# Nanobody variants against the UPF0342 protein LVIS_1488

The target was LVIS_1488, a UPF0342 family protein from Lactobacillaceae. The nanobody's site lay across its helices, on a surface where aromatic and aliphatic side chains sit among charged and polar ones.

Target sequence: MADKMQALGAQLTQALQETDEFKALKAAFATMKEDDATYKLFKRFQQIQMDLQQKQMAGQQVTDDEMSRARDVADQVAKIEAVKTLMDAERGVNALLNQLNQTITQPIQDIYAG

Starting nanobody (VHH): QLQLQESGPGLVKPSETLSLTCTVSGGSINWWGNYWGWIRQPPGKGLEWIGHIYGVENTDYNPSLENRVTISVDTSKNQFSLKLSSVTAADTAVYYCARSKLGSIDLGHRGQGTLVTVSS

Here is the predicted structure of the unmutated complex.
């Protein structure tokens, strides 16, 4: 019943959590959360993203006021040092996963290359 | 679906400015929460983050490059660009443009990459 691919996937999940990149992401989020004002602003940013994504999926137009408010919150949150550290950590994890994905899928790409 | 495509010269002379453009389709460069960035991979080495821009004028650059880098947006063309001045052979790399979102890991939102060679 256990597929070889599924078993290897479980090992990859464990290995990911041991990487410096994952640990940096976890630590960066914890640090940001320690400052209540920063954490509240980050959560407001997330809520705005979710609300506007839902409008787009429903085919509704985003008003100029909504766009301006969203941009202002995004600019405020992105200037915070703790959030910049979180963004750096996210880039690290993303690079790791992109490299892994490239390695895993290279044989498929080789088939199409001929 | 969002697609990014790099364009620009593949060969740049030492001491000149490397200039690349990323054209965004399937989405708006003005959407909030997106960071429009550049990364590069020198031959045989790992990915190096160059910088990103969010909004029209908010930039963050890799400290090792910040004196030579400018990232800008042209909202009318739905494009963003990279200028890297005073290039040397060390700047030879495959350059990718990319979209990131704060609080999200998003595989596959980068261009195919374009090789830029710095050579006399």
């Amino acid at each position: 019943m256990a597929d070889k691919m599924q078993a290897l996937g479980a090992q990859l999940t464990q290995a990911l959590q041991e990487t410096d990149e994952f640990k940096a992401l976890k630590a960066a989020f914890a640090t940001m959360k320690e400052d209540d004002a920063t954490y509240k602003l980050f959560k407001r940013f997330q809520q705005i993203q979710m609300d506007l994504q839902q409008k787009q999926m429903a085919g509704q137009q985003v008003t100029d006021d909504e766009m301006s408010r969203a941009r202002d919150v995004a600019d405020q949150v992105a200037k915070i040092e703790a959030v910049k550290t979180l963004m750096d950590a996210e880039r690290g994890v993303n690079a790791l996963l992109n490299q892994l994905n490239q390695t895993i899928t290279q044989p498929i790409q080789d088939i199409y290359a001929g | 679906q969002l697609q990014l495509q790099e364009s620009g010269p593949g060969l740049v002379k030492p001491s000149e400015t490397l200039s690349l453009t990323c054209t965004v389709s399937g989405g708006s460069i003005n959407w909030w929460g997106n960071y429009w960035g550049w990364i590069r991979q020198p031959p045989g080495k790992g990915l190096e983050w160059i910088g990103h821009i969010y909004g029209v004028e908010n930039t963050d650059y890799n400290p090792s490059l910040e004196n030579r880098v400018t990232i800008s947006v042209d909202t009318s063309k739905n494009q963003f660009s990279l200028k890297l001045s005073s290039v040397t052979a060390a700047d030879t790399a495959v350059y990718y443009c990319a979209r990131s979102k704060l609080g999200s890991i998003d595989l596959g939102h980068r261009g195919q990459g374009t090789l830029v060679t710095v050579s006399s």

All structures and outcomes here were computed, and none was confirmed by experiment. Residues are numbered sequentially along each chain, without an antibody scheme. Each round altered the parent, meaning the best design up to that point, and was judged against it.

## Round 1: I105P

The CDR3 substitution I105P was predicted to impair binding. The binder's Ile105 had rested against target Glu90, Val93 and Asn94, whereas the proline variant could not be placed reliably. Proline restricts the backbone and has less reach than isoleucine, and either could have disturbed this contact.

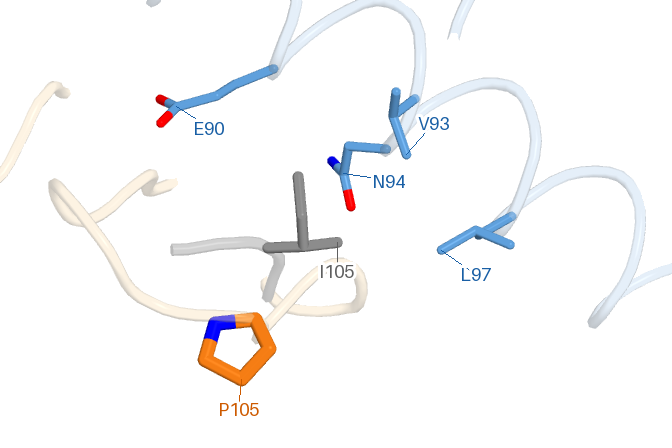
I105P overlaid on the parent's pose near target Glu90, Val93 and Asn94, with the old side chain gray, the new one orange and target residues blue. In every panel, a dashed line is a polar contact in that particular model; only those that persist from model to model count as bonds in the text.

## Round 2: I105N

I105N, at the same position, ranked worse and gave no dependable pose. Asparagine is close to isoleucine in size and lacks proline's ring, so the two results together suggested that the patch around target Val93 prefers a substantial nonpolar side chain. Ile105 stayed.

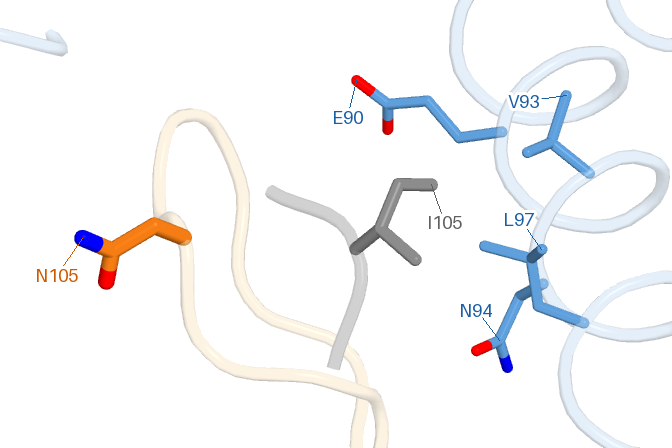
I105N overlaid on the parent's pose beside target Glu90, Val93, Asn94 and Leu97.

## Round 3: Y54R

Y54R, in CDR2, was predicted to boost binding greatly. The tyrosine had lain against target Asp75 and Ala78. Arginine lay along Ala74 and Asp75 and formed a salt bridge with the aspartate. It probably gained by offering that acidic residue a positive charge while its long stem preserved the packing. This variant became the parent.

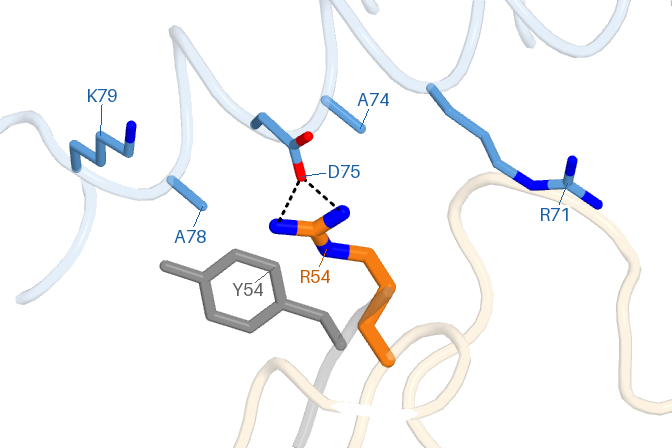
Y54R with target Arg71, Ala74, Asp75, Ala78 and Lys79.

## Round 4: L102V

The CDR3 substitution L102V ranked far worse. In the parent, Leu102 nestled among target Phe42, Phe45, Val77, Val83 and Met87, a wholly hydrophobic cluster. With valine, the binder's placement became uncertain. Valine is one carbon shorter and branches next to the backbone, so it probably could not fill the same space.

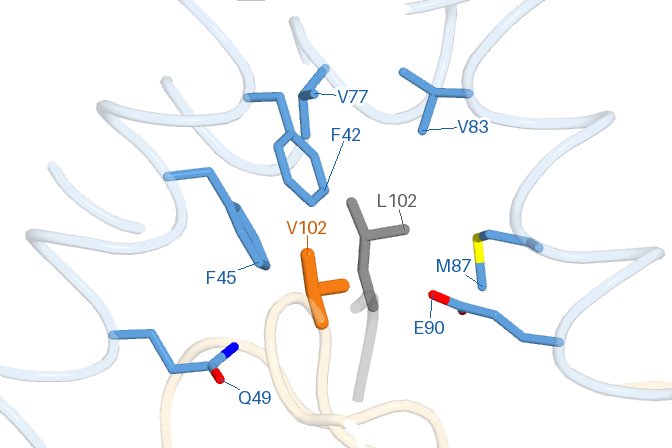
L102V on the parent's pose, among target Phe42, Phe45, Val77, Val83 and Met87.

## Round 5: W31F

W31F, in CDR1, was computed to be unfavorable. The binder's Trp31 had spanned target Leu52, Gln56, Val62 and Met67. Phenylalanine kept Leu52 and Gln56 and picked up Gln53, but no longer reached Val62 or Met67. Trading two nonpolar partners for a polar one may have been a poor exchange for a hydrophobic ring.

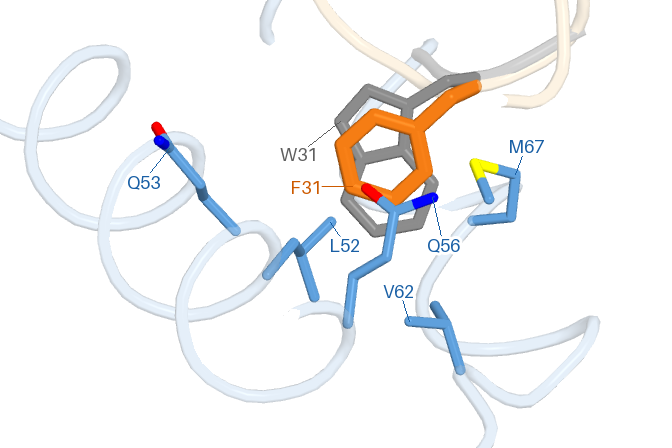
W31F with target Leu52, Gln53, Gln56, Val62 and Met67.

## Round 6: L102D

L102D was predicted to diminish binding sharply, and no trustworthy pose emerged. Aspartate branches much as leucine does, but it would bring a charge into the target's cluster around Phe42 and Phe45. Stripping water from a carboxylate without supplying a partner is costly, which likely explained the result.

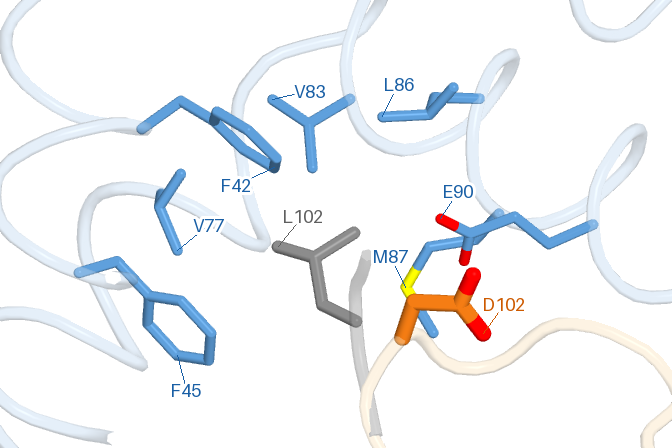
L102D on the parent's pose, among target Phe42, Phe45, Val83, Leu86 and Met87.

## Round 7: S28H and N30Y

The CDR1 pair S28H and N30Y ranked far worse. The binder's Ser28 had made no consistent contact, while its Asn30 had hydrogen-bonded to target Arg71 through both backbone and side chain. The variant could not be positioned with confidence. Losing the asparagine amide was a plausible cause, although the two substitutions were not tested separately.

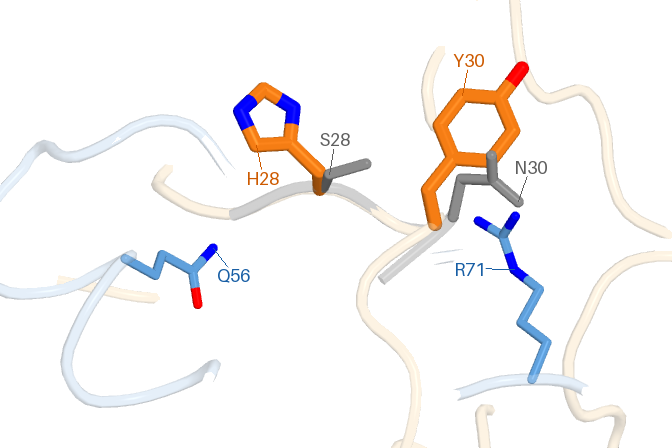
S28H and N30Y overlaid on the parent's pose, with target Gln56 and Arg71.

## Round 8: N30W and L107E

Combining N30W with L107E was computed to be strongly unfavorable and left the pose unresolved. Tryptophan replaced the amide that had bonded to target Arg71, and glutamate replaced a CDR3 leucine that had leaned on target Leu97 and Asn98. Added bulk at the first position, charge at the second, or both could have been responsible.

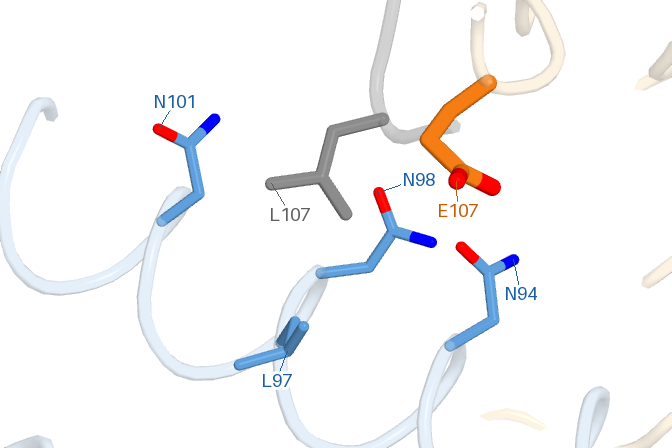
L107E on the parent's pose, beside target Asn94, Leu97, Asn98 and Asn101.

## Round 9: R54S

R54S was predicted to impair binding severely. The parent's Arg54 had touched target Ala74 and paired with Asp75, and the serine variant found no reliable placement. Short and neutral, serine offers neither the reach nor the charge, which supported the idea that the salt bridge mattered.

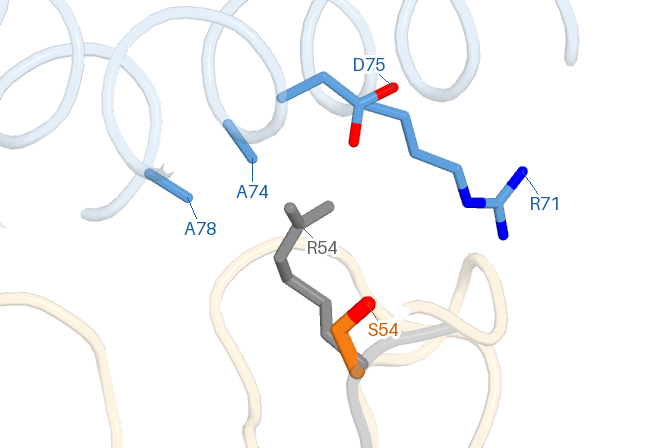
R54S overlaid on the parent's pose near target Ala74, Asp75 and Ala78.

## Round 10: N30L and L107S

N30L together with L107S ranked far worse, with no convincing pose. Leucine is near asparagine in size but cannot make its side-chain hydrogen bond to target Arg71, and serine offers target Leu97 less nonpolar surface than leucine did. All three variants lacking the binder's Asn30 had fared badly, but each carried a second substitution.

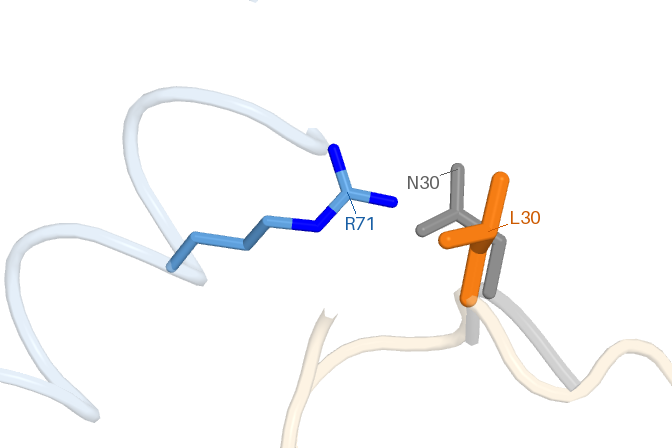
N30L on the parent's pose, next to target Arg71.

## Round 11: L102Y

L102Y was predicted to diminish binding greatly, and the modelled complex was too uncertain to assign contacts. Tyrosine is larger and more rigid than leucine and ends in a hydroxyl. With smaller, charged and larger replacements all ranking poorly, the target's hydrophobic cluster appeared selective for shape as well as chemistry.

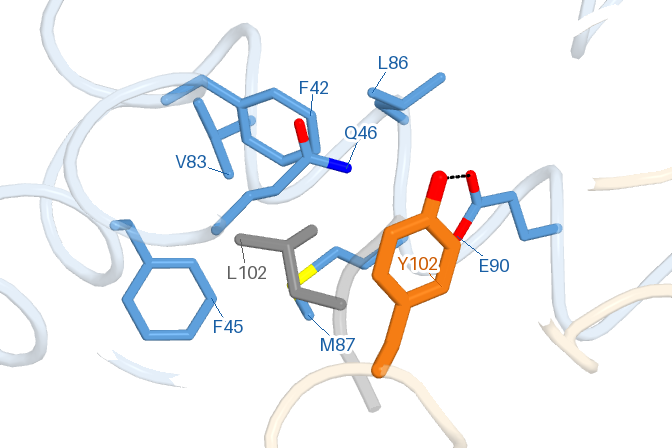
L102Y with target Phe42, Phe45, Gln46, Val83, Leu86 and Met87.

## Round 12: K101H

K101H, in CDR3, was computed to be highly unfavorable. The binder's Lys101 had only grazed target Gln49, Gln53 and Glu90, yet the histidine variant had no well-defined pose. Such light contacts did not explain so large an effect. The lysine may have contributed through its charge or by supporting the loop's shape.

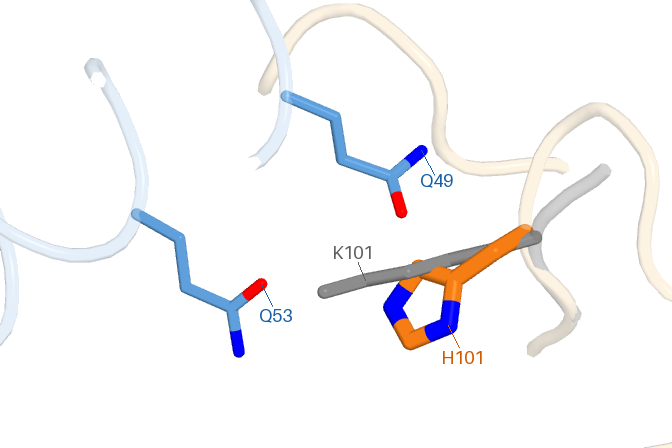
K101H overlaid on the parent's pose near target Gln49 and Gln53.

## Round 13: G55N and S100E

G55N in CDR2 and S100E in CDR3 were together predicted to improve binding. Neither original residue had engaged the target consistently. The new Glu100 formed a salt bridge with target Arg91, while Asn55 just brushed target Ala74 and Asp75. The charge pair offered a plausible explanation, but neither substitution was isolated.

Other contacts shifted too. The binder's Trp32 gained a hydrogen bond to the backbone of target Ala70, its His52 met target Met87, and its Leu102 reached target Leu86. Meanwhile its Trp31 let go of target Val62 and Met67, and its Arg54 lost target Ala74. Both substitutions were carried forward.

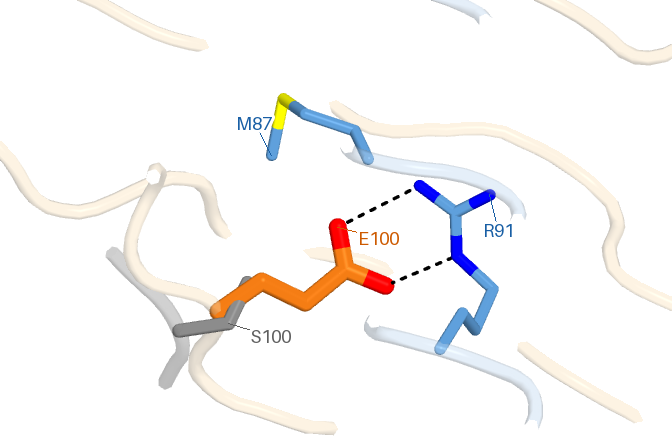
S100E with target Met87 and Arg91.

## Round 14: R54Q

R54Q ranked far worse than the new parent and could not be placed dependably. Glutamine retains much of arginine's length and can donate hydrogen bonds, but it cannot reproduce the salt bridge to target Asp75. Taken with tyrosine and serine, it pointed to positive charge as the likely requirement at binder position 54.

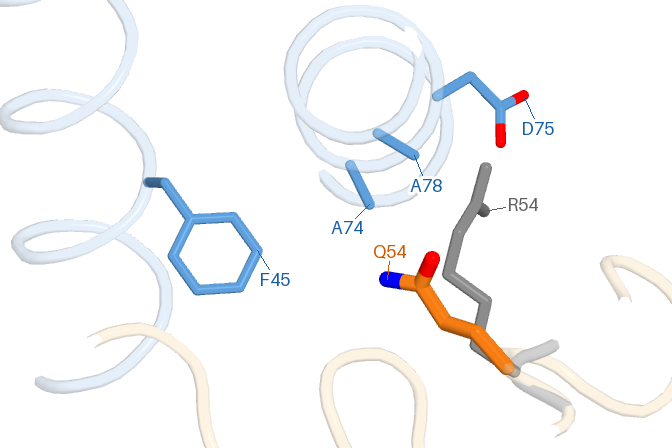
R54Q on the parent's pose, with target Phe45, Ala74, Asp75 and Ala78.

## Round 15: W31S

W31S was predicted to boost binding. By this stage the binder's Trp31 touched only target Gln56, and serine made no lasting contact at all. The gains appeared elsewhere: binder Asp60 formed a salt bridge with target Lys84, while binder Arg54 and Leu102 settled against target Ala78 and Val77, respectively.

An aromatic ring here may have been useful only while it reached target Val62 and Met67, which would also fit the phenylalanine result. Once those contacts were gone, removing the bulk perhaps let the binder seat better. Ser31 was kept.

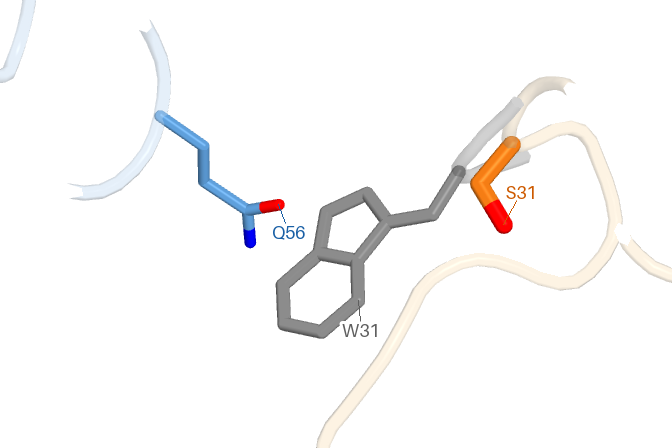
W31S beside target Gln56.

## Round 16: S104H and L107S

S104H with L107S ranked about the same, so the parent was retained. The binder's Ser104 had skimmed target Glu90, and histidine added only faint contacts with Gln49 and Asn94. Like the leucine before it, Ser107 lay against target Leu97; it also met Asn94 and made a backbone hydrogen bond to Asn98. Binder Arg110 gained contact with target Asn98, while binder Leu102 and Ile105 lost target Val77 and Asn94, respectively.

These changes apparently balanced out. The tolerance of L107S hinted that N30L had been the costlier change in round 10, although the parent and the accompanying substitution differed.

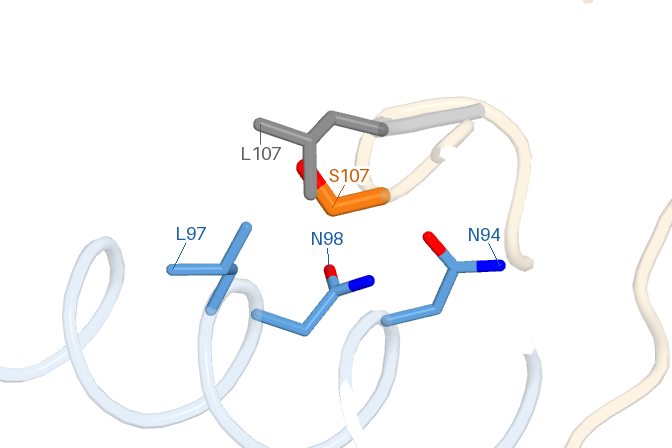
L107S with target Asn94, Leu97 and Asn98.

## Round 17: L102M and G103N

The adjacent substitutions L102M and G103N were computed to be very unfavorable. Methionine kept target Phe45, Val77, Val83 and Met87 but lost leucine's contacts with Phe42 and Leu86. The binder's Asn103 now lay against target Phe42 and preserved glycine's backbone hydrogen bond to Glu90, and its Asn55 gained a hydrogen bond to target Asp75. The loop probably fitted the hydrophobic cluster less well, through either substitution or both.

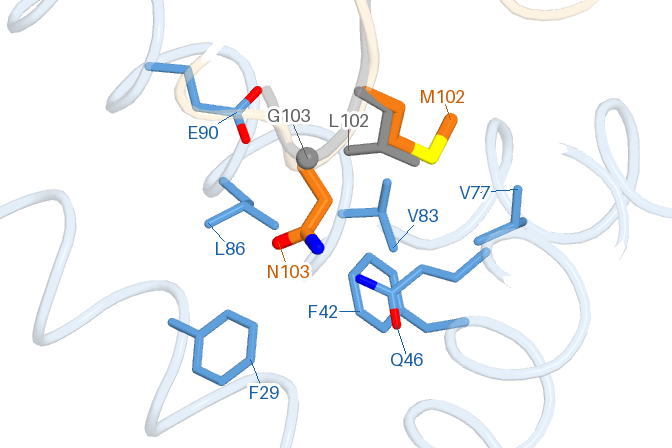
L102M and G103N with target Phe42, Val77, Val83, Leu86 and Glu90.

## Round 18: G103H

G103H alone was predicted to impair binding greatly. Histidine kept the backbone hydrogen bond to target Glu90, pressed against Phe42 and Gln46, and hydrogen-bonded to Gln49. The binder's Asn30 also gained a hydrogen bond to target Arg71, but its Leu102 lost target Val77.

The added contacts evidently did not compensate for some other cost. A side chain here may have strained the loop or shifted Leu102 within the cluster, which could also have applied to asparagine in the previous round.

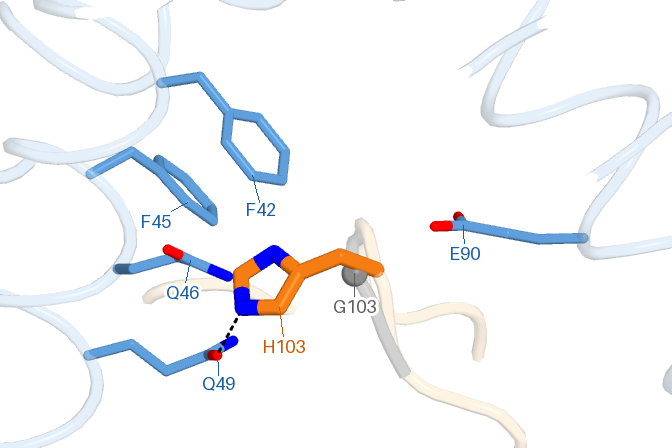
G103H with target Phe42, Phe45, Gln46, Gln49 and Glu90.

## The final design

The best design was the round 15 variant, carrying W31S, Y54R, G55N and S100E. It ranked far better than the starting nanobody, and its interface was predicted with confidence.

Final sequence: QLQLQESGPGLVKPSETLSLTCTVSGGSINSWGNYWGWIRQPPGKGLEWIGHIRNVENTDYNPSLENRVTISVDTSKNQFSLKLSSVTAADTAVYYCAREKLGSIDLGHRGQGTLVTVSS

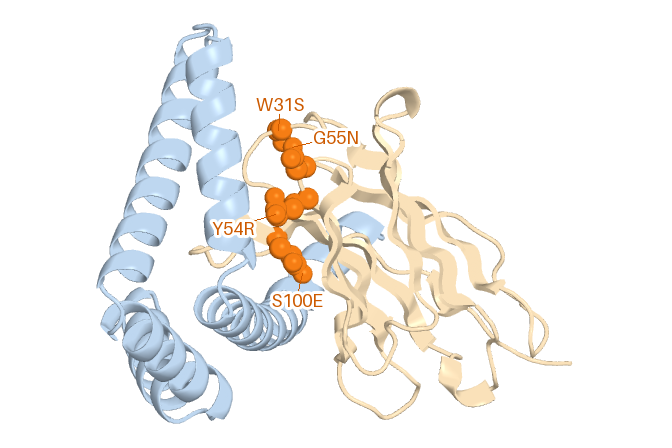
The whole final complex, with the target pale blue, the binder pale orange and side chains that differ from the start as orange spheres.

## What this target wants from a binder

The predictions favored closely fitted hydrophobic anchors. Binder position 102 called for leucine, set among target Phe42, Phe45, Val77, Val83, Leu86 and Met87. Glycine suited position 103, where the backbone bonded to target Glu90, and isoleucine suited position 105, against target Val93. The binder's Trp32 covered a broad target patch including Phe45, Ile48, Leu52 and Met67, although it was never varied.

Around these anchors, the predictions favored complementary charges. The clearest case was the binder's Arg54 opposite target Asp75. Its Glu100 and Asp60 paired with target Arg91 and Lys84, respectively, though neither was tested alone. A small serine was preferred to tryptophan at binder position 31 in the later parent, and position 107 accepted serine alongside S104H.

The predictions argued against neutral residues at binder position 54, a change of size or charge at 102, added bulk at 103, and proline or asparagine at 105. They also supported keeping the binder's Lys101 and, less directly, its Asn30.